A phenylalanine set between glycines in a loop was the most distinctive residue of the binding site on the target, an N-acetyltransferase from Thermus.

Target sequence: MLSPVVRPATLKDLPWMVAVLDQPYFRAYGLTPESARRLLERALREGEVYGAGEPLKALAWYCPKGGFGQGYLRLLAVAEGAQGQGLGTALMSFLLPRGLRFVLAEKENTKALAFYGRFGFQVAGELPGFVRPERTEVILWRP

Starting minibinder, with 71 residues and four helices: MSIYDAILAFIEKNKGRSPREIYEDLLKRYKQLYESVKNPEVKRILSGEGREEFEAFVKKQLKNFFGVDVD

A model of the two together, with the target as the first chain:
């Protein structure tokens, strides 16, 4: 019935967040529990991480000047088993009015492209081999 | 992952190259991104403040890694 609650994440959420990012998708980008802890700890100190659900079931890492001087969604993750509950939508709905303009996604990740497309993001450019040598990323932009 | 993360990873993987060569390669890749963009507003962002921030970030990271300026 009600939309999931979105709140700033805190250091108390860190162990859960590290566990959520321990998925095949993120490991393919070279993210380990140890590196995720370091990155998220820094992001939490900067106030850049938000969670959705109680208990938390999704997280977003949002940098207000993270891309080309614009609002940038650095990471969006929903816990295994929690998909289909509107959690990603809740995080996007919270962040869009706060200046979210850019997201980076793999060109072949059709699910992510469709998801962001529902919020008005369009492919604006390509980054072949920039993140991983054999992959092309696209920048997604929303006016 | 963000473009910042990609820049850091690129520098780490290429730390055997001179800082000038790394800088020029990253600028070349930024120009390729710029050329792939068709939307005029996004091109304006990338050619203006966005370009300045990209260059400044890269120079800062190269100074952190190598201890030299790439001006």

That residue, Phe68, shared the target's site with Phe130 in a second loop and with strands bearing Arg74, Phe102 and Trp141. All structures and effects on binding were a model's predictions, not measurements. Each candidate was built on the running best, and its substitutions were carried forward only where stated.

## Candidate 1: L33Q+I45M

Binder Leu33 lay against target Phe68, Gly125, Glu126, Leu127 and Ile139, and binder Ile45 against target Gln70 and Phe102. With L33Q+I45M, predicted binding fell sharply. The complex could not be modelled reliably, so a polar amide among hydrophobic neighbours was only a possible cause.

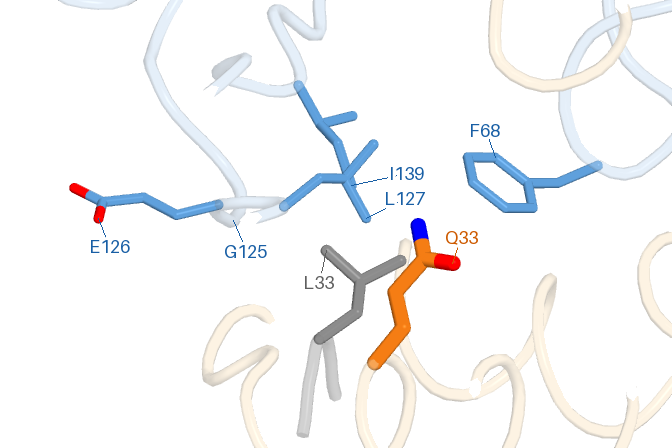
L33Q, with the old side chain gray, the new one orange, and target Phe68, Leu127, Ile139 and neighbours blue. Each close-up shows one of several predicted models, with close polar atoms joined by dashes; some don't hold up in repeat predictions, and the text doesn't count them.

## Candidate 2: M1H+V42A

Binder Met1 touched target Tyr29 and hydrogen-bonded through its backbone to Tyr72 and Arg74; binder Val42 met target Phe102, Ala124 and Trp141. For M1H+V42A, binding was expected to deteriorate. Histidine kept only Tyr29 and alanine only Trp141. Either loss could have outweighed the contacts gained elsewhere.

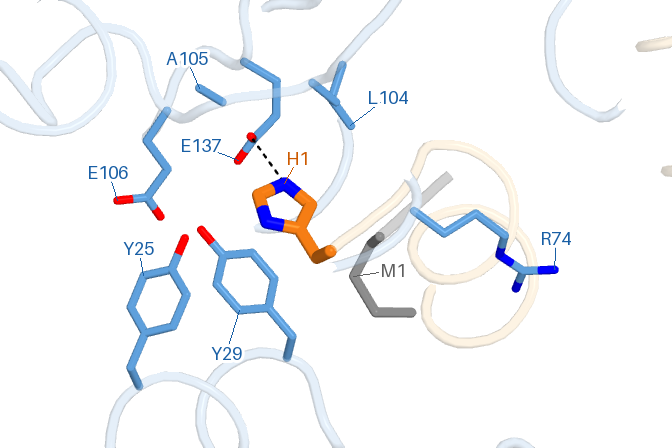
M1H near target Tyr25, Tyr29 and Arg74.

## Candidate 3: Y4H+L33D

Y4H+L33D replaced binder Tyr4, which rested on target Gly66, and the closely surrounded Leu33. Computed affinity was lower. Histidine gained a hydrogen bond to the Gly66 backbone, but aspartate reached only target Leu127 and Phe130. Placing a charge on this nonpolar patch was plausibly costly, though it was not tested alone.

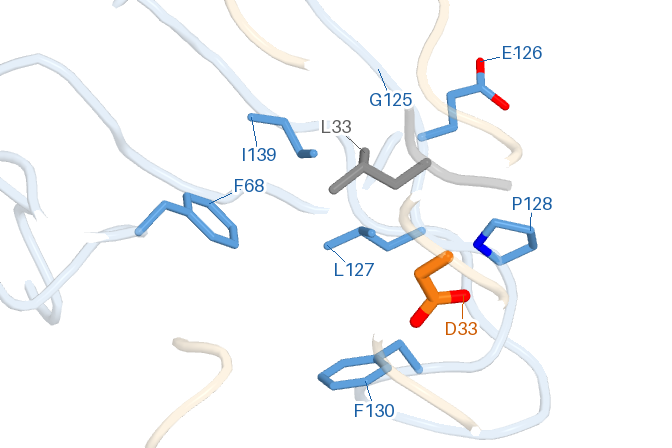
L33D among target Phe68, Leu127, Phe130 and Ile139.

## Candidate 4: I45Y+L46V

In the binder's third helix, Ile45 contacted target Gln70 and Phe102, while its neighbour Leu46 contacted target Phe68. With I45Y+L46V, the modelled interaction suffered. Both positions kept their partners, although binder Tyr4 left target Gly66, so the contacts explained little.

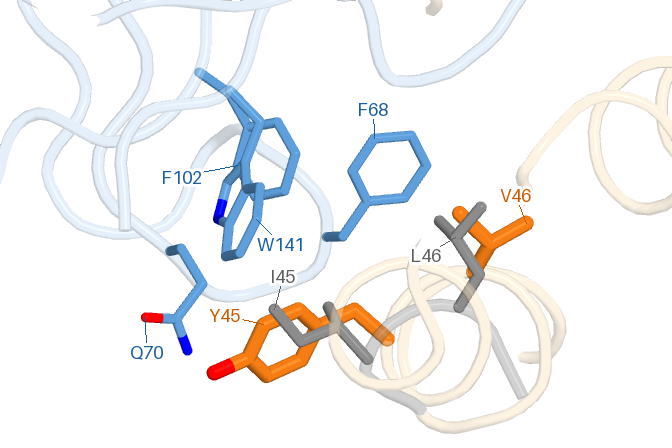
I45Y+L46V beside target Phe68, Gln70, Phe102 and Trp141.

## Candidate 5: V37K+I45A

Binder Val37 grazed target Ala124, Gly125 and Ile139, and binder Ile45 covered target Gln70 and Phe102. V37K+I45A was predicted to bind far worse than the running best. No dependable bound structure emerged; lost packing, a poorly accommodated lysine or both might have been responsible.

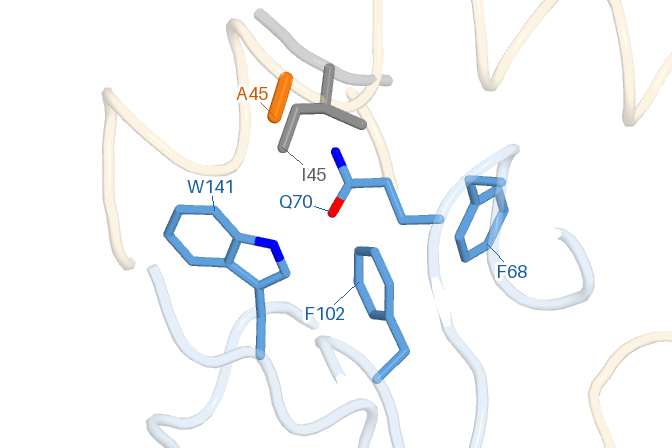
I45A facing target Phe68, Gln70, Phe102 and Trp141.

## Candidate 6: I3F

I3F enlarged binder Ile3, which touched target Phe68 and Phe130. Predicted binding hardly moved. The ring kept both partners and added target Leu127, suggesting room for more bulk but little reward for it.

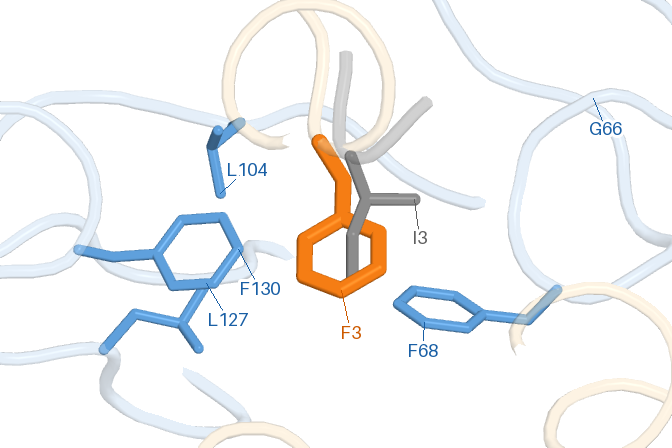
I3F with target Phe68, Leu127 and Phe130.

## Candidate 7: Y30S

Binder Tyr30 leaned on target Phe68. For Y30S, computed binding deteriorated. Serine made no lasting contact with the target, and because the substitution came alone, the missing aromatic ring was the likely cause.

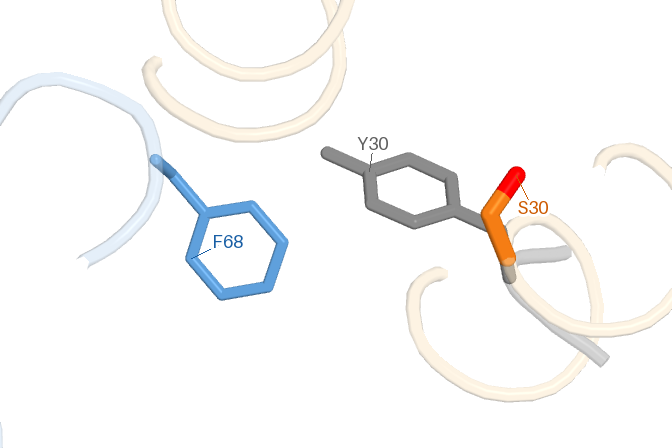
Y30S opposite target Phe68.

## Candidate 8: L26V+L33M

L26V+L33M changed binder Leu26, against target Phe130, and binder Leu33, on the patch around target Leu127. Expected affinity was lower. The shorter valine lost its contact, while methionine held target Phe68, Leu127 and Ile139 but released Gly125 and Glu126. Shape apparently mattered as well as hydrophobicity.

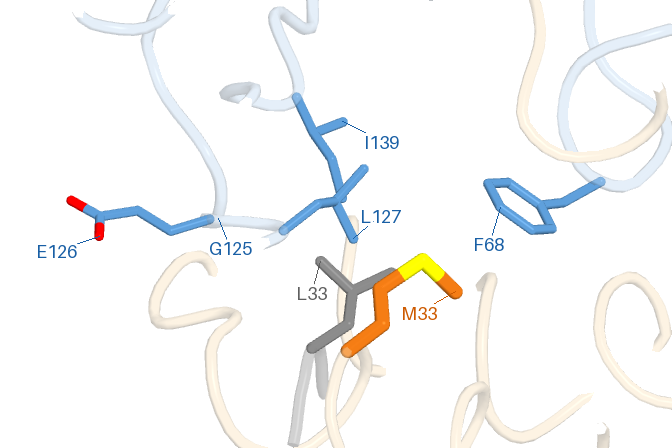
L33M among target Phe68, Gly125, Glu126, Leu127 and Ile139.

## Candidate 9: R29F

Binder Arg29 hydrogen-bonded to the backbone of target Gly129 and lay along Phe130. With R29F, the modelled interaction benefited, and this candidate became the running best. Phenylalanine rested on both target residues. A flat ring probably suited the glycine and its aromatic neighbour better than a flexible, charged chain whose hydrogen bond competed with water.

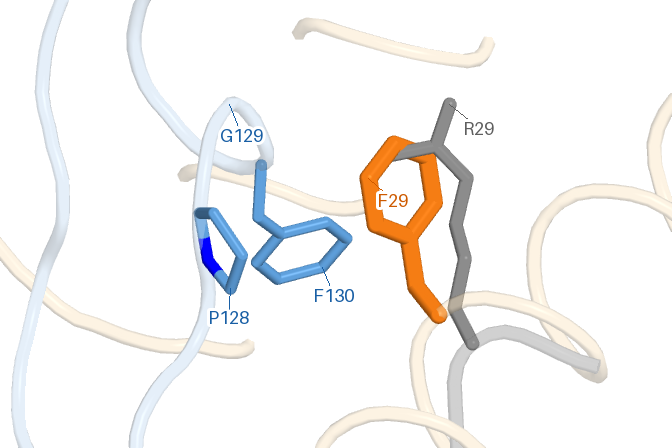
R29F beside target Pro128, Gly129 and Phe130.

## Candidate 10: E24N

Binder Glu24 had no persistent partner on the target. E24N was predicted to bind about as well as the running best. Asparagine also stayed clear of the interface, presumably why removing the charge mattered little.

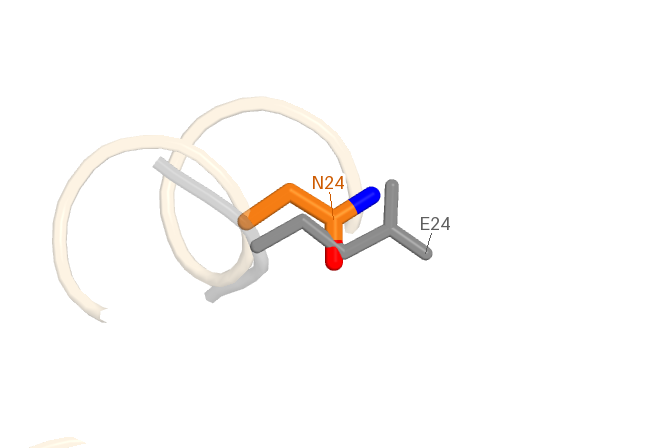
E24N, with no target residue near enough to draw.

## Candidate 11: D5T+Q32N

Binder Asp5 formed a salt bridge with target Arg74, and binder Gln32 brushed target Glu126 and Pro128. After D5T+Q32N, modelled binding stayed roughly level. Threonine met target Trp61, and asparagine remained marginal. Either the salt bridge contributed little or the new packing compensated.

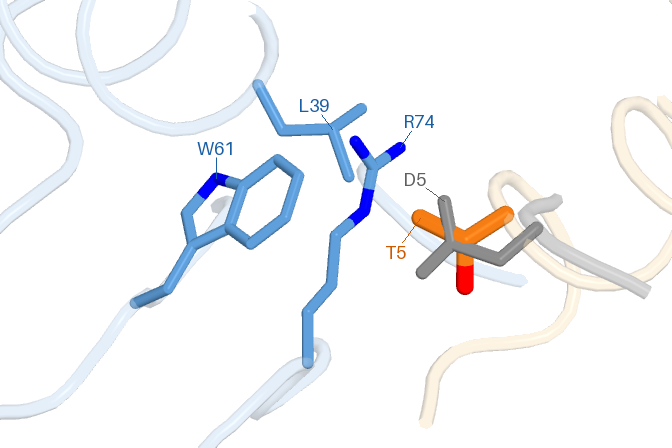
D5T near target Leu39, Trp61 and Arg74.

## Candidate 12: Y4V+K13F+V37T+I45L

Binder Tyr4 and Ile45 touched target Gly66 and Phe102, respectively; binder Val37 was peripheral and Lys13 unengaged. For Y4V+K13F+V37T+I45L, binding was computed to deteriorate. Phenylalanine reached target Ala28, Tyr29 and Arg132, threonine bonded to the Ala124 backbone, and leucine retained Phe102. However, valine lost Gly66, and binder Ile3 and Leu33 left target Phe130 and Phe68, respectively, perhaps outweighing those gains.

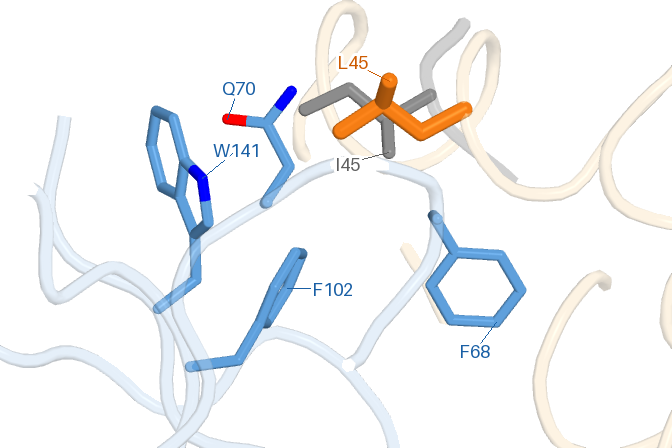
I45L facing target Phe68, Gln70, Phe102 and Trp141.

## Candidate 13: I7A+K13R+E52R+E53L

Binder Ile7 contacted target Phe130, binder Glu53 skimmed target Lys65 and Gly69, and binder Lys13 and Glu52 lacked stable partners. After I7A+K13R+E52R+E53L, predicted affinity was higher, and all four substitutions were carried forward.

Binder Arg13 hydrogen-bonded to the backbone of target Phe130 and Val131, a role suited to its broad guanidinium group. The leucine lightly touched target Phe68 and Gly69, the alanine only grazed Phe130, and binder Arg52 stayed free. The new bonds offered a plausible explanation, but no substitution was isolated.

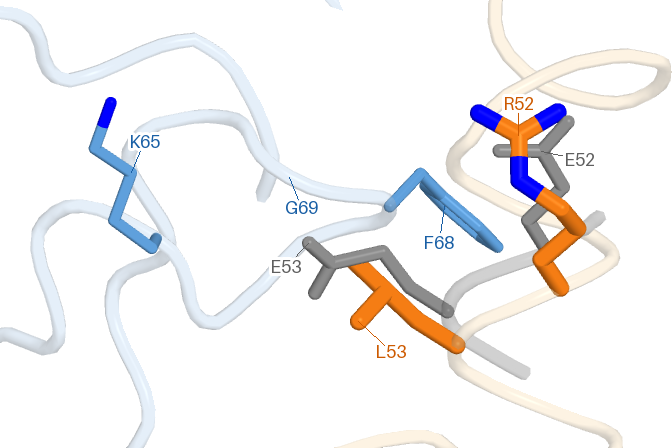
E52R+E53L near target Lys65, Phe68 and Gly69.

## Candidate 14: L46E

Binder Leu46 sat against target Phe68. With L46E, the computed interaction suffered severely. The binder could no longer be placed with confidence, probably because a carboxylate was costly to strip of water beside a nonpolar ring.

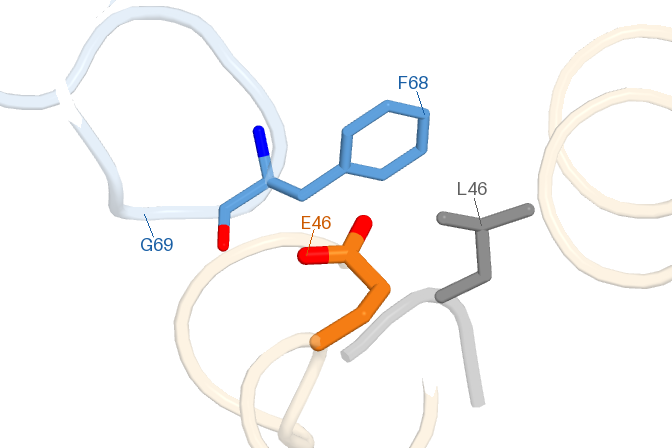
L46E beside target Phe68 and Gly69.

## Candidate 15: K31Q+V37S

Binder Lys31 lay off the interface, and binder Val37 just reached target Ala124 and Gly125. K31Q+V37S was predicted to bind better and became the running best. Serine hydrogen-bonded to the Ala124 backbone, although binder Val42 lost target Phe102. Glutamine found no partner, making serine the likelier, though unproven, contributor. Threonine had bonded similarly in candidate 12, where other substitutions may have masked any benefit.

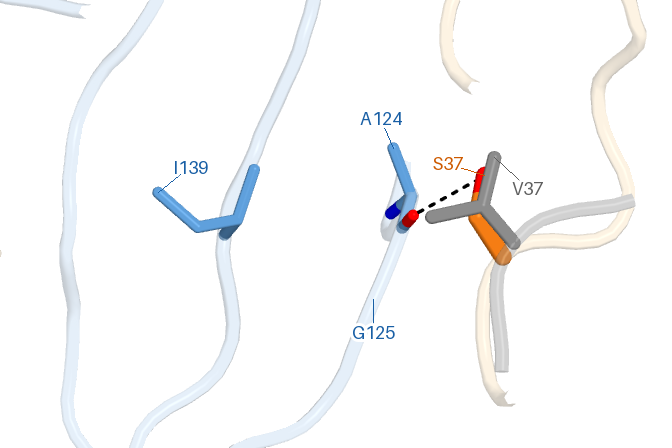
V37S with target Ala124, Gly125 and Ile139.

## Candidate 16: M1E+S37Q

Binder Met1 now lay against target Phe26 and Tyr29 and paired its backbone with that of Arg74; binder Ser37 held target Ala124. After M1E+S37Q, modelled binding dropped steeply. No trustworthy interface remained to inspect. A charge among aromatic rings and an overlong replacement for serine were both possible causes.

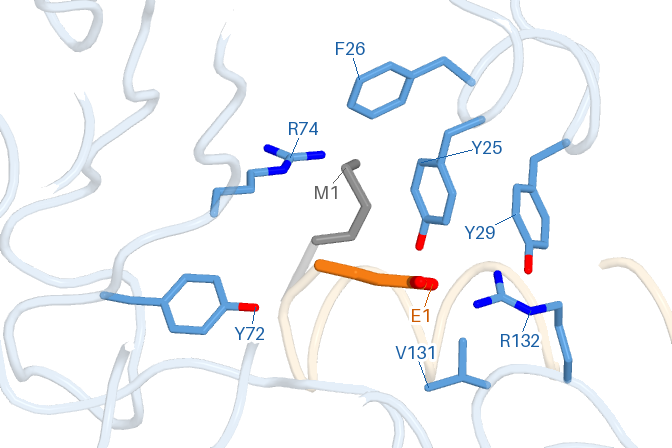
M1E among target Tyr25, Phe26, Tyr29, Tyr72 and Arg74.

## Candidate 17: M1A+D5Y+F29M+I45W

Binder Met1 and Asp5 both engaged target Tyr29 and Arg74. Binder Phe29 covered target Gly129 and Phe130, and binder Ile45 met target Phe68, Gln70 and Phe102. For M1A+D5Y+F29M+I45W, binding was expected to deteriorate greatly. With the bound arrangement uncertain, lost packing could not be distinguished from crowding by the new rings.

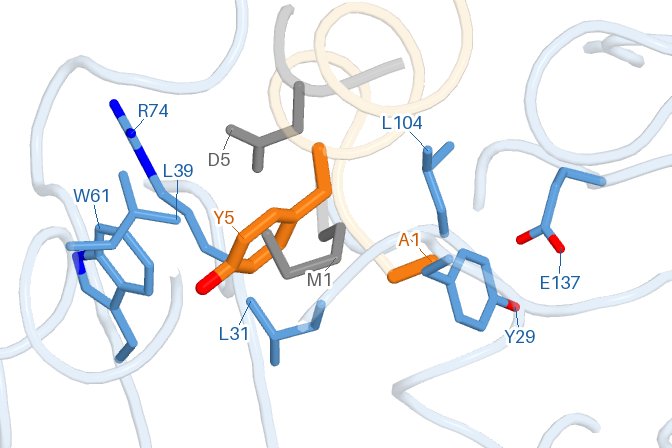
M1A+D5Y near target Tyr29, Trp61 and Arg74.

## What the target favored

The best design overall was candidate 15, carrying I7A+K13R+R29F+K31Q+V37S+E52R+E53L. It had a confidently modelled interface and was predicted to bind far better than the starting design.

Final sequence: MSIYDAALAFIERNKGRSPREIYEDLLKFYQQLYESSKNPEVKRILSGEGRRLFEAFVKKQLKNFFGVDVD

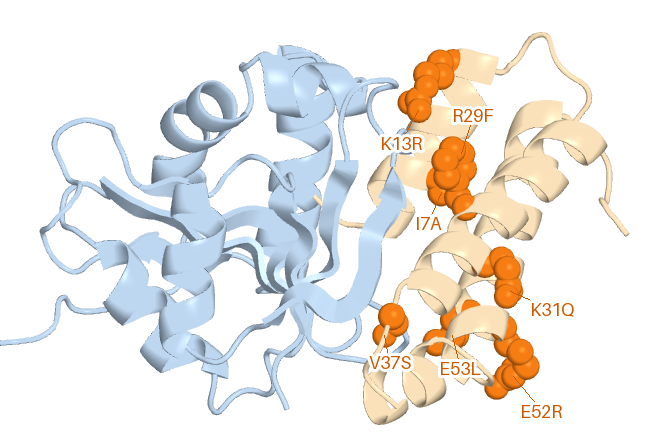
The final complex, with the target pale blue, the binder pale orange and substituted side chains as orange spheres.

The predictions favored hydrophobic cover for the target's two loop phenylalanines. Binder Ile3, Tyr30, Leu33, Ile45, Leu46 and Leu53 surrounded target Phe68, while binder Ile3, Ala6, Leu26 and Phe29 met target Phe130. Single substitutions supported aromatic rings at binder positions 29 and 30 and a nonpolar side chain at 46; position 3 accepted isoleucine or phenylalanine.

Combined substitutions gave less direct support for keeping binder Met1, Leu26, Leu33, Val42 and Ile45, and for hydrogen-bond donors that reached the target's backbone: a long arginine at 13 and a small serine at 37. The predictions disfavored charged or small polar side chains against target Phe68, trimming well-packed residues such as binder Leu26 and Val42, and gaining peripheral contacts at the expense of those with the two phenylalanines.